Researcher: The target is a YonK family protein from Paenibacillus: MAKKVHAYSLKGEYYHDQMVVAEYDKKTEETTYYSLKDILAEFDGKSFSITLKEEDEVPSVKQPFTEE

The starting antibody Fv, numbered sequentially along each chain, is: VH: QVQLVQSGAEVKKPGSSVKVSCKASGGSFNRYGIGWVRQAPGQGLEWVGSVLPSVGLTNYARKFQGRVTITADKSSNIAYMELTSLRFEDTAVYYCARQRLIPDHERKRIYFGAMDVWGQGTTVTVSS VL: QSALTQPPSASGSPGQSVTISCTGTYNDVGSIAYVSWYQQHAGKVPKLMIFENKKRPSGVPDRFSGSKSGNTASLTVSGLQAEDEADYYCSSLNLDKDQIVFGGGTKLTVL

Modelled complex:
């Protein structure tokens, strides 16, 4: 019997107030937006696994947003 | 080049509703918001609301909260603005515009920003 | 009634510079953010001239410049030309209320 795997792999910045992930593509210099809330809703009533990882560059320091 | 084409002029009676469409061509909605701005005759610009079609995120001007619904259909590249309980003062040209986004890490939210490509406008006249 | 105050009119001669101001008018001093400026010729659709206080879209001449200090934003049009005669609107994001507001507009006349 064949199996289908339904999975999302998101890598980007998370904006909790709207539950949105912003994925920046360095090649195109464009950002794509994904609703984490809607993605999670697709798994309602199903057994699934989820992995959350924070990835920081070493030795870099996160730069704050700078208003000019 | 992205172009926004809006539905045609509407004449409506007080208390009725209007639904204006805005179709993107030459590009897609996927990375931008769509904002709605109106301009009454001889008056300035007024923000009505915005949508980020890729995630269904909406924001409405407080003045219109409860009377406006903004939606988008990603597959067709069409956004809609529906305004209900029309009054004479709703007579205006209604513009859609492609809207840039402003990610704000400190507030952990995305804001709707500047409007860089504008539709031709849709005249809505509320008359008895 | 607008939360952003602009002068109703401004004027200058060809080749001169004109500055149009945009100021928050409620007890929200310093709450203006990510200011945009729009040009609208009579009977035409608005055009974005400046965004995020001072950034200029591709195709907008560099004689249009924006700045912001405290609760006041400014649009400066240098080297004034006849085609600059139009209405100019500022807009701001109120971050606390998550609202976009427009100024009342400034009619720029080229003498």
């Amino acid at each position: 019997m064949a199996k289908k795997v339904h999975a999302y792999s998101l890598k980007g910045e998370y904006y909790h107030d709207q539950m949105v992930v912003a994925e920046y593509d360095k090649k195109t210099e464009e950002t794509t937006y994904y609703s984490l809330k809607d993605i999670l809703a697709e798994f309602d009533g199903k057994s699934f696994s989820i992995t959350l990882k924070e990835e920081d560059e070493v030795p870099s320091v996160k730069q704050p947003f700078t208003e000019e | 080049q992205v172009q926004l084409v809006q539905s045609g002029a509407e004449v409506k009676k007080p208390g009725s509703s209007v639904k204006v469409s805005c179709k993107a061509s030459g590009g897609s909605f996927n990375r931008y918001g769509i904002g709605w701005v109106r301009q009454a005759p001889g008056q300035g610009l007024e923000w009505v609301g915005s949508v980020l079609p890729s995630v269904g995120l909406t924001n409405y001007a407080r003045k219109f909260q409860g009377r406006v619904t903004i939606t988008a259909d990603k597959s067709s590249n069409i956004a809609y603005m529906e305004l209900t309980s029309l009054r004479f003062e709703d007579t205006a040209v209604y513009y859609c515009a492609r809207q840039r986004l402003i990610p704000d890490h400190e507030r952990k939210r995305i804001y709707f920003g500047a409007m860089d490509v504008w539709g031709q406008g849709t005249t809505v006249t509320v008359s008895s | 009634q607008s939360a952003l105050t602009q002068p109703p009119s401004a004027s200058g001669s060809p080749g001169q510079s004109v500055t149009i101001s945009c100021t928050g008018t409620y007890n929200d001093v310093g709450s203006i953010a990510y200011v945009s400026w729009y040009q609208q010729h009579a009977g035409k659709v608005p055009k974005l001239m400046i965004f995020e206080n001072k950034k200029r879209p591709s195709g907008v001449p560099d004689r249009f410049s924006g700045s912001k200090s405290g609760n006041t934003a400014s649009l400066t049009v240098s080297g004034l030309q006849a085609e600059d005669e139009a209405d100019y609107y500022c807009s701001s994001l109120n971050l606390d209320k998550d609202q976009i507001v427009f100024g009342g507009g400034t009619k720029l006349t080229v003498l």

Modeller: All structures and binding effects here are model predictions, so experiments might show something different.

Researcher: How does the light-chain edit L:Val29 to Gly compare with the starting design in affinity?

Modeller: It is predicted to outperform it, and becomes the running best. Neither side chain keeps hold of the target from this spot in CDR-L1, so any effect is presumably indirect. In the heavy chain, H:Asn30 now rests against target Thr32 and makes a backbone hydrogen bond with target Tyr33, while H:Val55 reaches target Val20. H:Arg31 loses target Thr31, and H:Lys108 loses its backbone bonds to target His16 and Asp17.

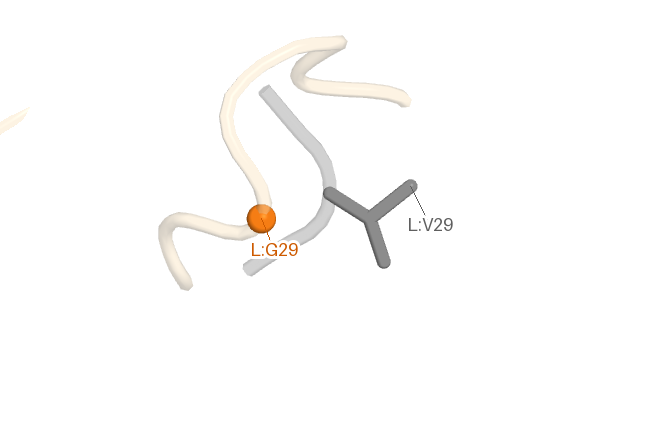
L:Val29 to Gly, with the old side chain gray and the new residue orange; target residues, blue in the close-ups, are too distant to appear. Each close-up shows one of several predicted models, with close polar atoms joined by dashes; the text counts only contacts that most of the models share.

Researcher: Suppose H:Asn30 to Gly, H:Tyr32 to Gly and H:Ser54 to Glu were present. Would this become a poorer binder?

Modeller: Yes, a poorer one in the predictions, so the running best stays. H:Glu54 meets target Thr32 and Tyr33 and hydrogen-bonds to the latter's backbone. However, the glycines give up H:Asn30's contacts with that same strand and H:Tyr32's light touch on target Glu30. They may loosen CDR-H1, though no single edit can be blamed.

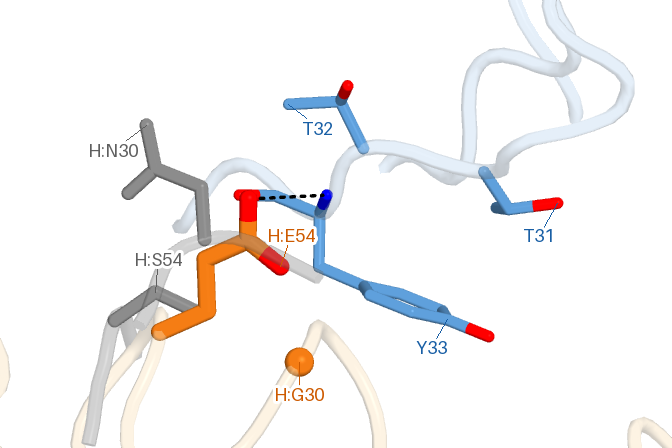
H:Ser54 to Glu and H:Asn30 to Gly, with target Thr31, Thr32 and Tyr33.

Researcher: Does H:Leu101 to Arg favour binding or disfavour it?

Modeller: It strongly disfavours predicted binding and is dropped. The CDR-H3 leucine lies against target Tyr33. Arginine keeps that contact and adds a hydrogen bond, but the pose shifts: H:Asn30 and H:Val55 lose contacts while CDR-H3 gains some at target Tyr15 and Asp17. A long, charged side chain probably fits poorly where a compact hydrophobic one meets the ring.

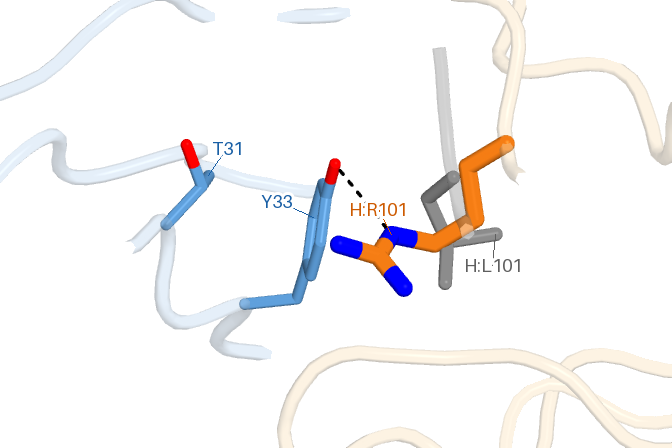
H:Leu101 to Arg, with target Thr31 and Tyr33.

Researcher: How does the H:Leu57 to Tyr variant compare with the running best?

Modeller: Its predicted affinity falls short, so leucine stays. In CDR-H2, leucine sits against target Gln18, which tyrosine only grazes, and nearby H:Val55 loses target Tyr33. The rigid ring may be the wrong shape to settle here.

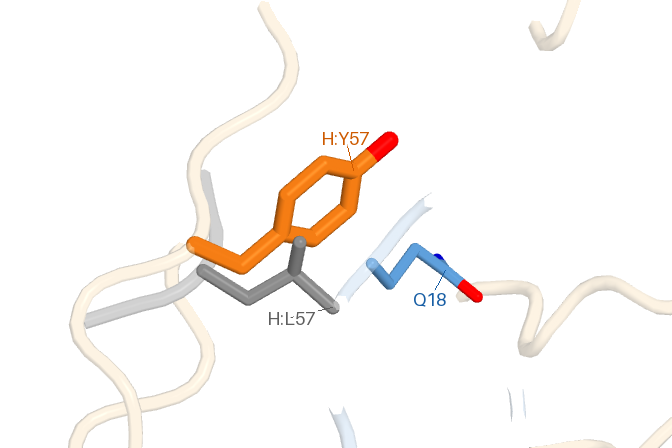
H:Leu57 to Tyr, with target Gln18.

Researcher: With H:Ser54 to Pro, H:Leu57 to Phe and H:Leu101 to His, would binding weaken?

Modeller: Yes, greatly, according to the model, and none is kept. The original residues touch target Tyr33 and Gln18, but this variant cannot be placed reliably, so its contacts are unknown. Replacing both leucines, each sensitive to an earlier edit, is a plausible cause, and proline could also constrain CDR-H2.

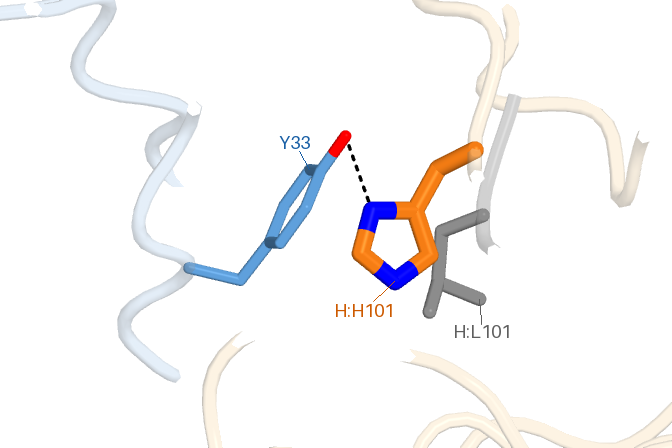
H:Leu101 to His, with target Tyr33.

Researcher: Does H:Arg109 to Tyr help binding or hinder it?

Modeller: It is predicted to help, and joins L:Gly29 in the running best. Both residues lean on target Gln18 from CDR-H3, so the contacts do not explain the gain. Arginine's initial salt bridge with target Asp17 is already absent before this edit, and a flat ring may offer Gln18 a steadier surface than a flexible, charged chain.

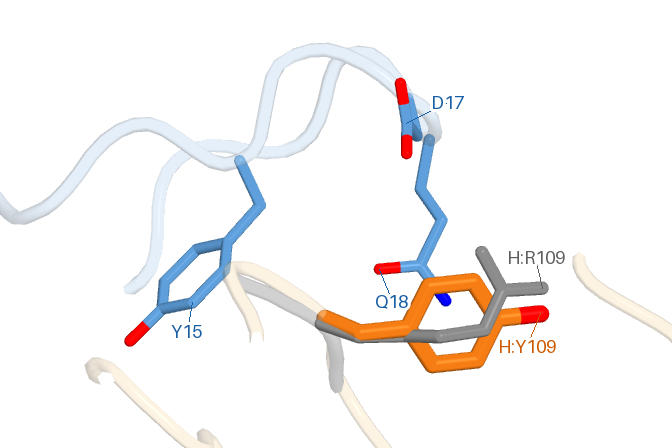
H:Arg109 to Tyr, with target Tyr15, Asp17 and Gln18.

Researcher: Where does L:Lys97 to Ser stand against this running best?

Modeller: It matches it closely in predicted affinity and is not adopted. This CDR-L3 position has no lasting contact with the target in either form. H:His105 gains contact and a hydrogen bond with target Glu13, without an evident benefit.

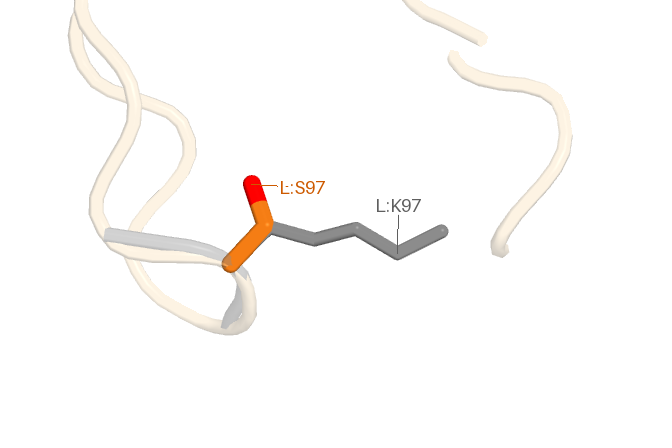
L:Lys97 to Ser, with the old binder laid onto the new pose and no target residue near enough to draw.

Researcher: Suppose H:Asn30 to Asp were present. Would the binder be poorer?

Modeller: No, it is expected to be about as good as before, and asparagine stays. The backbone hydrogen bond to target Tyr33 disappears, while H:His105 again engages target Glu13. Either the changes offset each other or that backbone bond is dispensable.

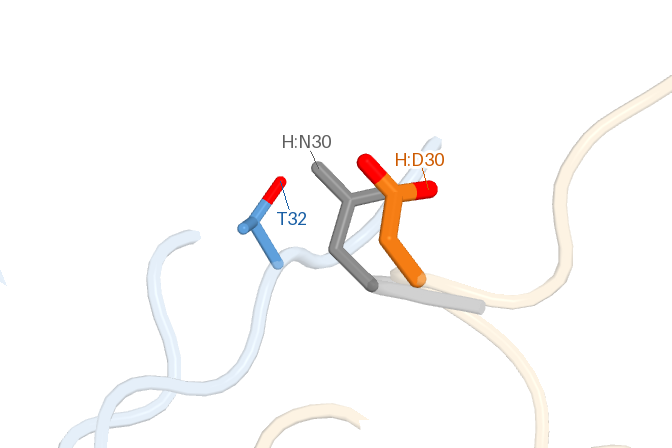
H:Asn30 to Asp, with target Thr32.

Researcher: Is H:Leu57 to Lys favourable or unfavourable?

Modeller: Unfavourable in the model, so it is set aside. Lysine still lies along target Gln18, and H:His105 even gains hydrogen bonds to target Glu13 and Tyr15, so the contacts do not account for the decline. Taken with the tyrosine result, it suggests a preference for leucine's branched, nonpolar shape.

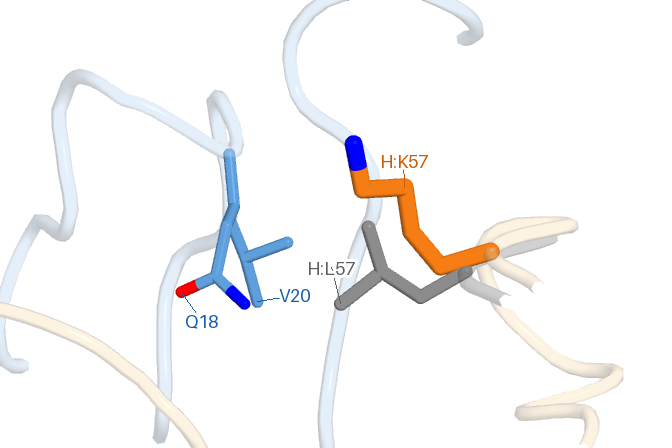
H:Leu57 to Lys, with target Gln18 and Val20.

Researcher: How does a variant with H:Leu57 to His, H:Lys108 to Ser and H:Tyr109 to Gln compare?

Modeller: It is predicted to fall far short, leaving the running best unchanged. Before the edits, H:Leu57 and H:Tyr109 both contact target Gln18, and H:Lys108 brushes target Tyr15. Afterwards no trustworthy pose emerges. Giving Gln18 polar partners in place of both may remove useful packing, but the edits cannot be separated.

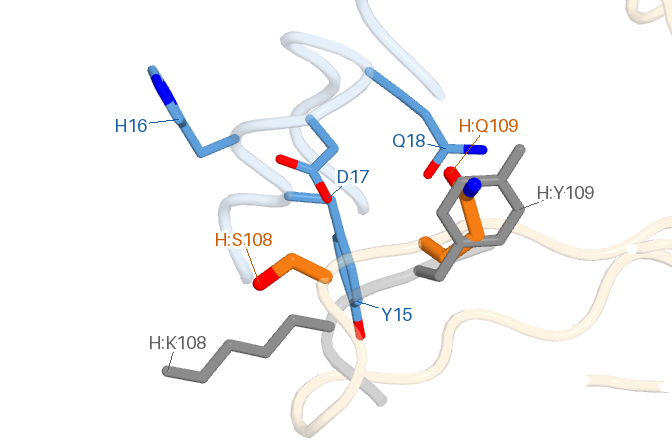
H:Tyr109 to Gln and H:Lys108 to Ser, laid onto the earlier design's pose, with target Tyr15, His16, Asp17 and Gln18.

Researcher: Would H:Ser54 to Arg, H:Leu57 to Ser and H:Tyr109 to Lys make a poorer binder?

Modeller: Yes, a much poorer one by prediction, and they are discarded. The same two partners of target Gln18 are replaced, along with H:Ser54, which in the running best hydrogen-bonds to the backbone of target Tyr33. The binder's placement is again too uncertain to read, so lost packing around Gln18 is only a possible explanation.

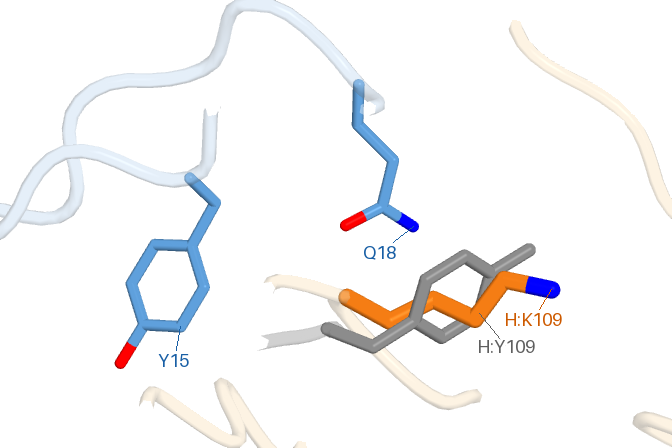
H:Tyr109 to Lys, laid onto the earlier design's pose, with target Tyr15 and Gln18.

Researcher: Does H:Asn30 to Ser favour binding or disfavour it?

Modeller: Neither, it seems from the predictions, so asparagine remains. Serine preserves the hydrogen bond to target Tyr33, which uses backbone atoms and needs no particular side chain. H:His105 also bonds to target Glu13. Together with the aspartate result, this suggests that H:30 tolerates small polar residues.

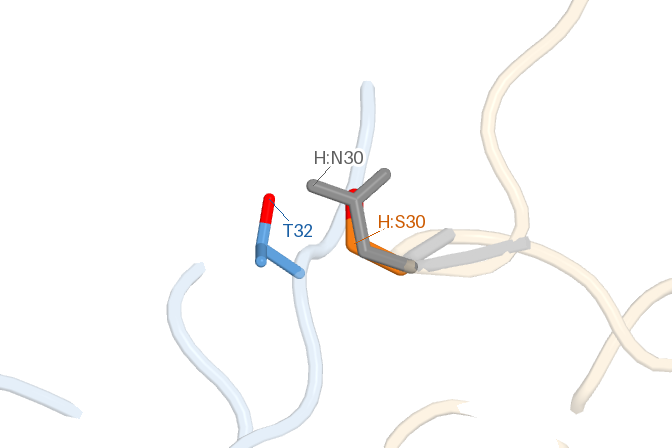
H:Asn30 to Ser, with target Thr32.

Researcher: How do H:Tyr32 to Met, H:Leu57 to Met and H:Leu101 to Trp together compare with the running best?

Modeller: They fall well below it in computed affinity and are not kept. H:Met57 retains target Gln18, while H:Met32 loses the faint contact with target Glu30. Tryptophan touches and hydrogen-bonds to target Tyr33, but H:Asn30 and H:Pro103 both lose their hold on that residue. Its bulk may crowd them away, though the methionines could contribute.

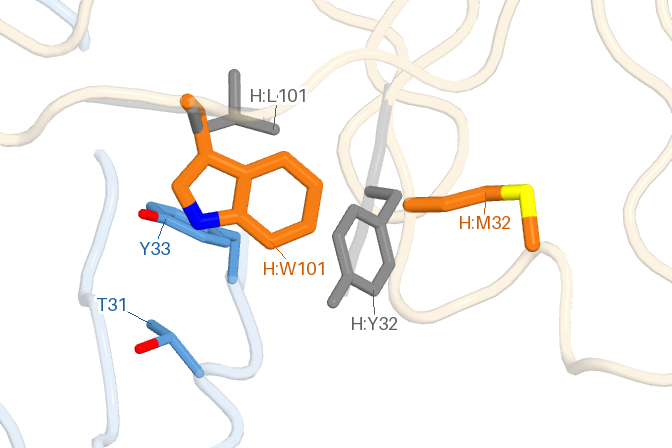
H:Leu101 to Trp and H:Tyr32 to Met, with the old binder laid onto the new pose, beside target Thr31 and Tyr33.

Researcher: Suppose H:Leu101 to Tyr were the only edit. Would binding suffer?

Modeller: Yes, predicted binding is far weaker, so leucine stays. Tyrosine still meets target Tyr33, but H:Leu52 loses contact with it, and H:Asn30 and H:Ser54 lose their hydrogen bonds to its backbone. As with the other replacements at H:101, a larger or more polar residue seems to upset the close fit of several loops around Tyr33.

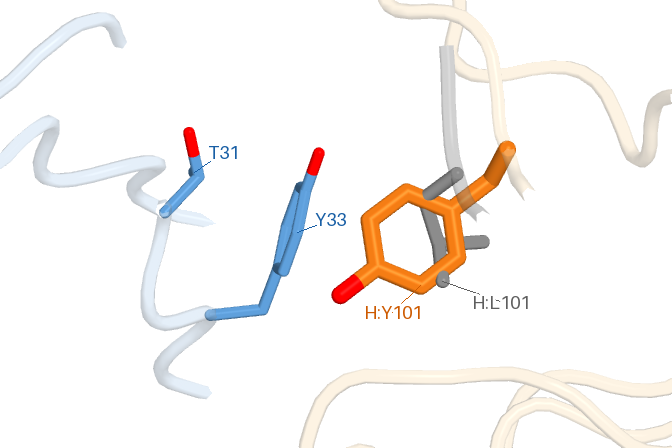
H:Leu101 to Tyr, with target Thr31 and Tyr33.

Researcher: Do H:Thr58 to Ile, H:Gln99 to Asn and H:His105 to Lys favour binding or disfavour it?

Modeller: They favour it in the model, and all three enter the running best. Histidine only skims target Glu13 and Tyr15, whereas lysine lies against Glu13 and forms a salt bridge, as suits a long, positive side chain facing a carboxylate. H:58 and H:99 make no persistent target contact before or after, and H:Ser54 loses its hydrogen bond. The salt bridge is a plausible source of the gain, but no variant isolates it.

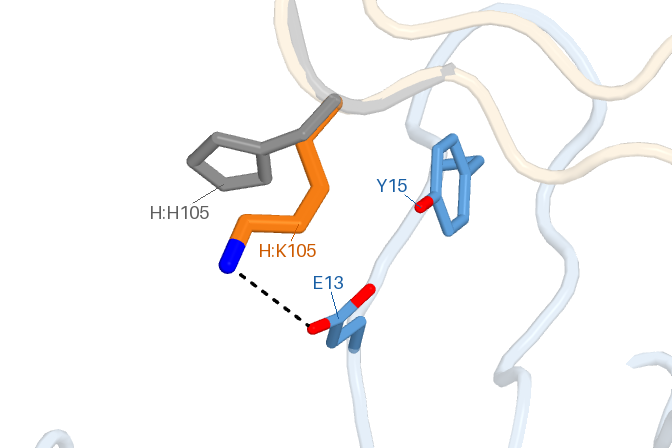
H:His105 to Lys, with target Glu13 and Tyr15.

Researcher: How does the H:Ile110 to Thr variant compare in affinity?

Modeller: It is predicted to be far weaker, and isoleucine is retained. From CDR-H3, isoleucine nestles against target Tyr15, Val20 and Tyr33, and makes a backbone hydrogen bond with target Gln18. Threonine keeps that bond and both tyrosines but no longer reaches Val20. It probably leaves this hydrophobic patch underfilled while bringing in a hydroxyl that is costly to bury.

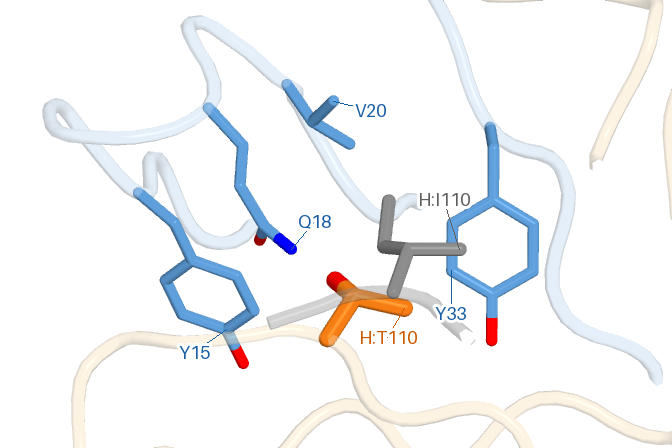
H:Ile110 to Thr, with target Tyr15, Gln18, Val20 and Tyr33.

Researcher: Which design is best overall?

Modeller: The one carrying L:Val29 to Gly, H:Thr58 to Ile, H:Gln99 to Asn, H:His105 to Lys and H:Arg109 to Tyr. It is predicted to bind far better than the start, with moderate confidence in its interface. Its sequence is: VH: QVQLVQSGAEVKKPGSSVKVSCKASGGSFNRYGIGWVRQAPGQGLEWVGSVLPSVGLINYARKFQGRVTITADKSSNIAYMELTSLRFEDTAVYYCARNRLIPDKERKYIYFGAMDVWGQGTTVTVSS VL: QSALTQPPSASGSPGQSVTISCTGTYNDGGSIAYVSWYQQHAGKVPKLMIFENKKRPSGVPDRFSGSKSGNTASLTVSGLQAEDEADYYCSSLNLDKDQIVFGGGTKLTVL

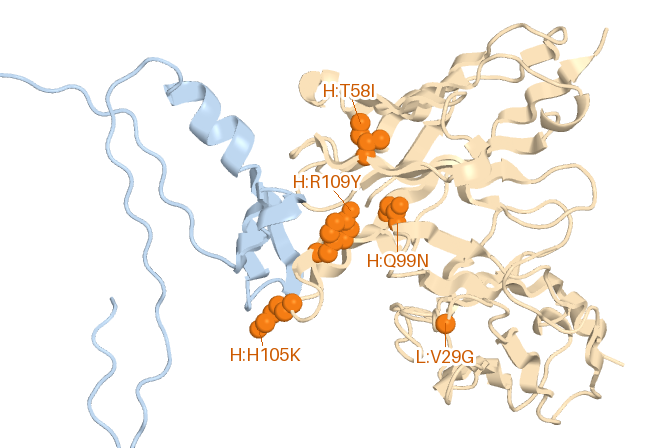
The final complex, with the target pale blue, the binder pale orange and side chains that differ from the start as orange spheres.

Researcher: What does this target want from a binder?

Modeller: The predictions favour a close hydrophobic fit around target Tyr33, Tyr15 and Val20, supplied by the heavy chain. H:Leu101 and H:Ile110 appear especially important, with H:Leu52, H:Val55 and H:Pro103 completing the surface. Beside target Gln18, they favour leucine at H:57 and tyrosine over arginine at H:109. Lysine at H:105, paired with target Glu13, belongs to the favoured combination.

CDR-H1 lies along target Glu30 to Tyr33, with asparagine, aspartate or serine acceptable at H:30. Away from the interface, glycine is preferred to valine at L:29. The predictions argue against bulky or charged residues at H:101, tyrosine or lysine at H:57, threonine at H:110, and replacing both partners of Gln18 at once. An extra hydrogen bond does not appear to repay disturbed packing around Tyr33.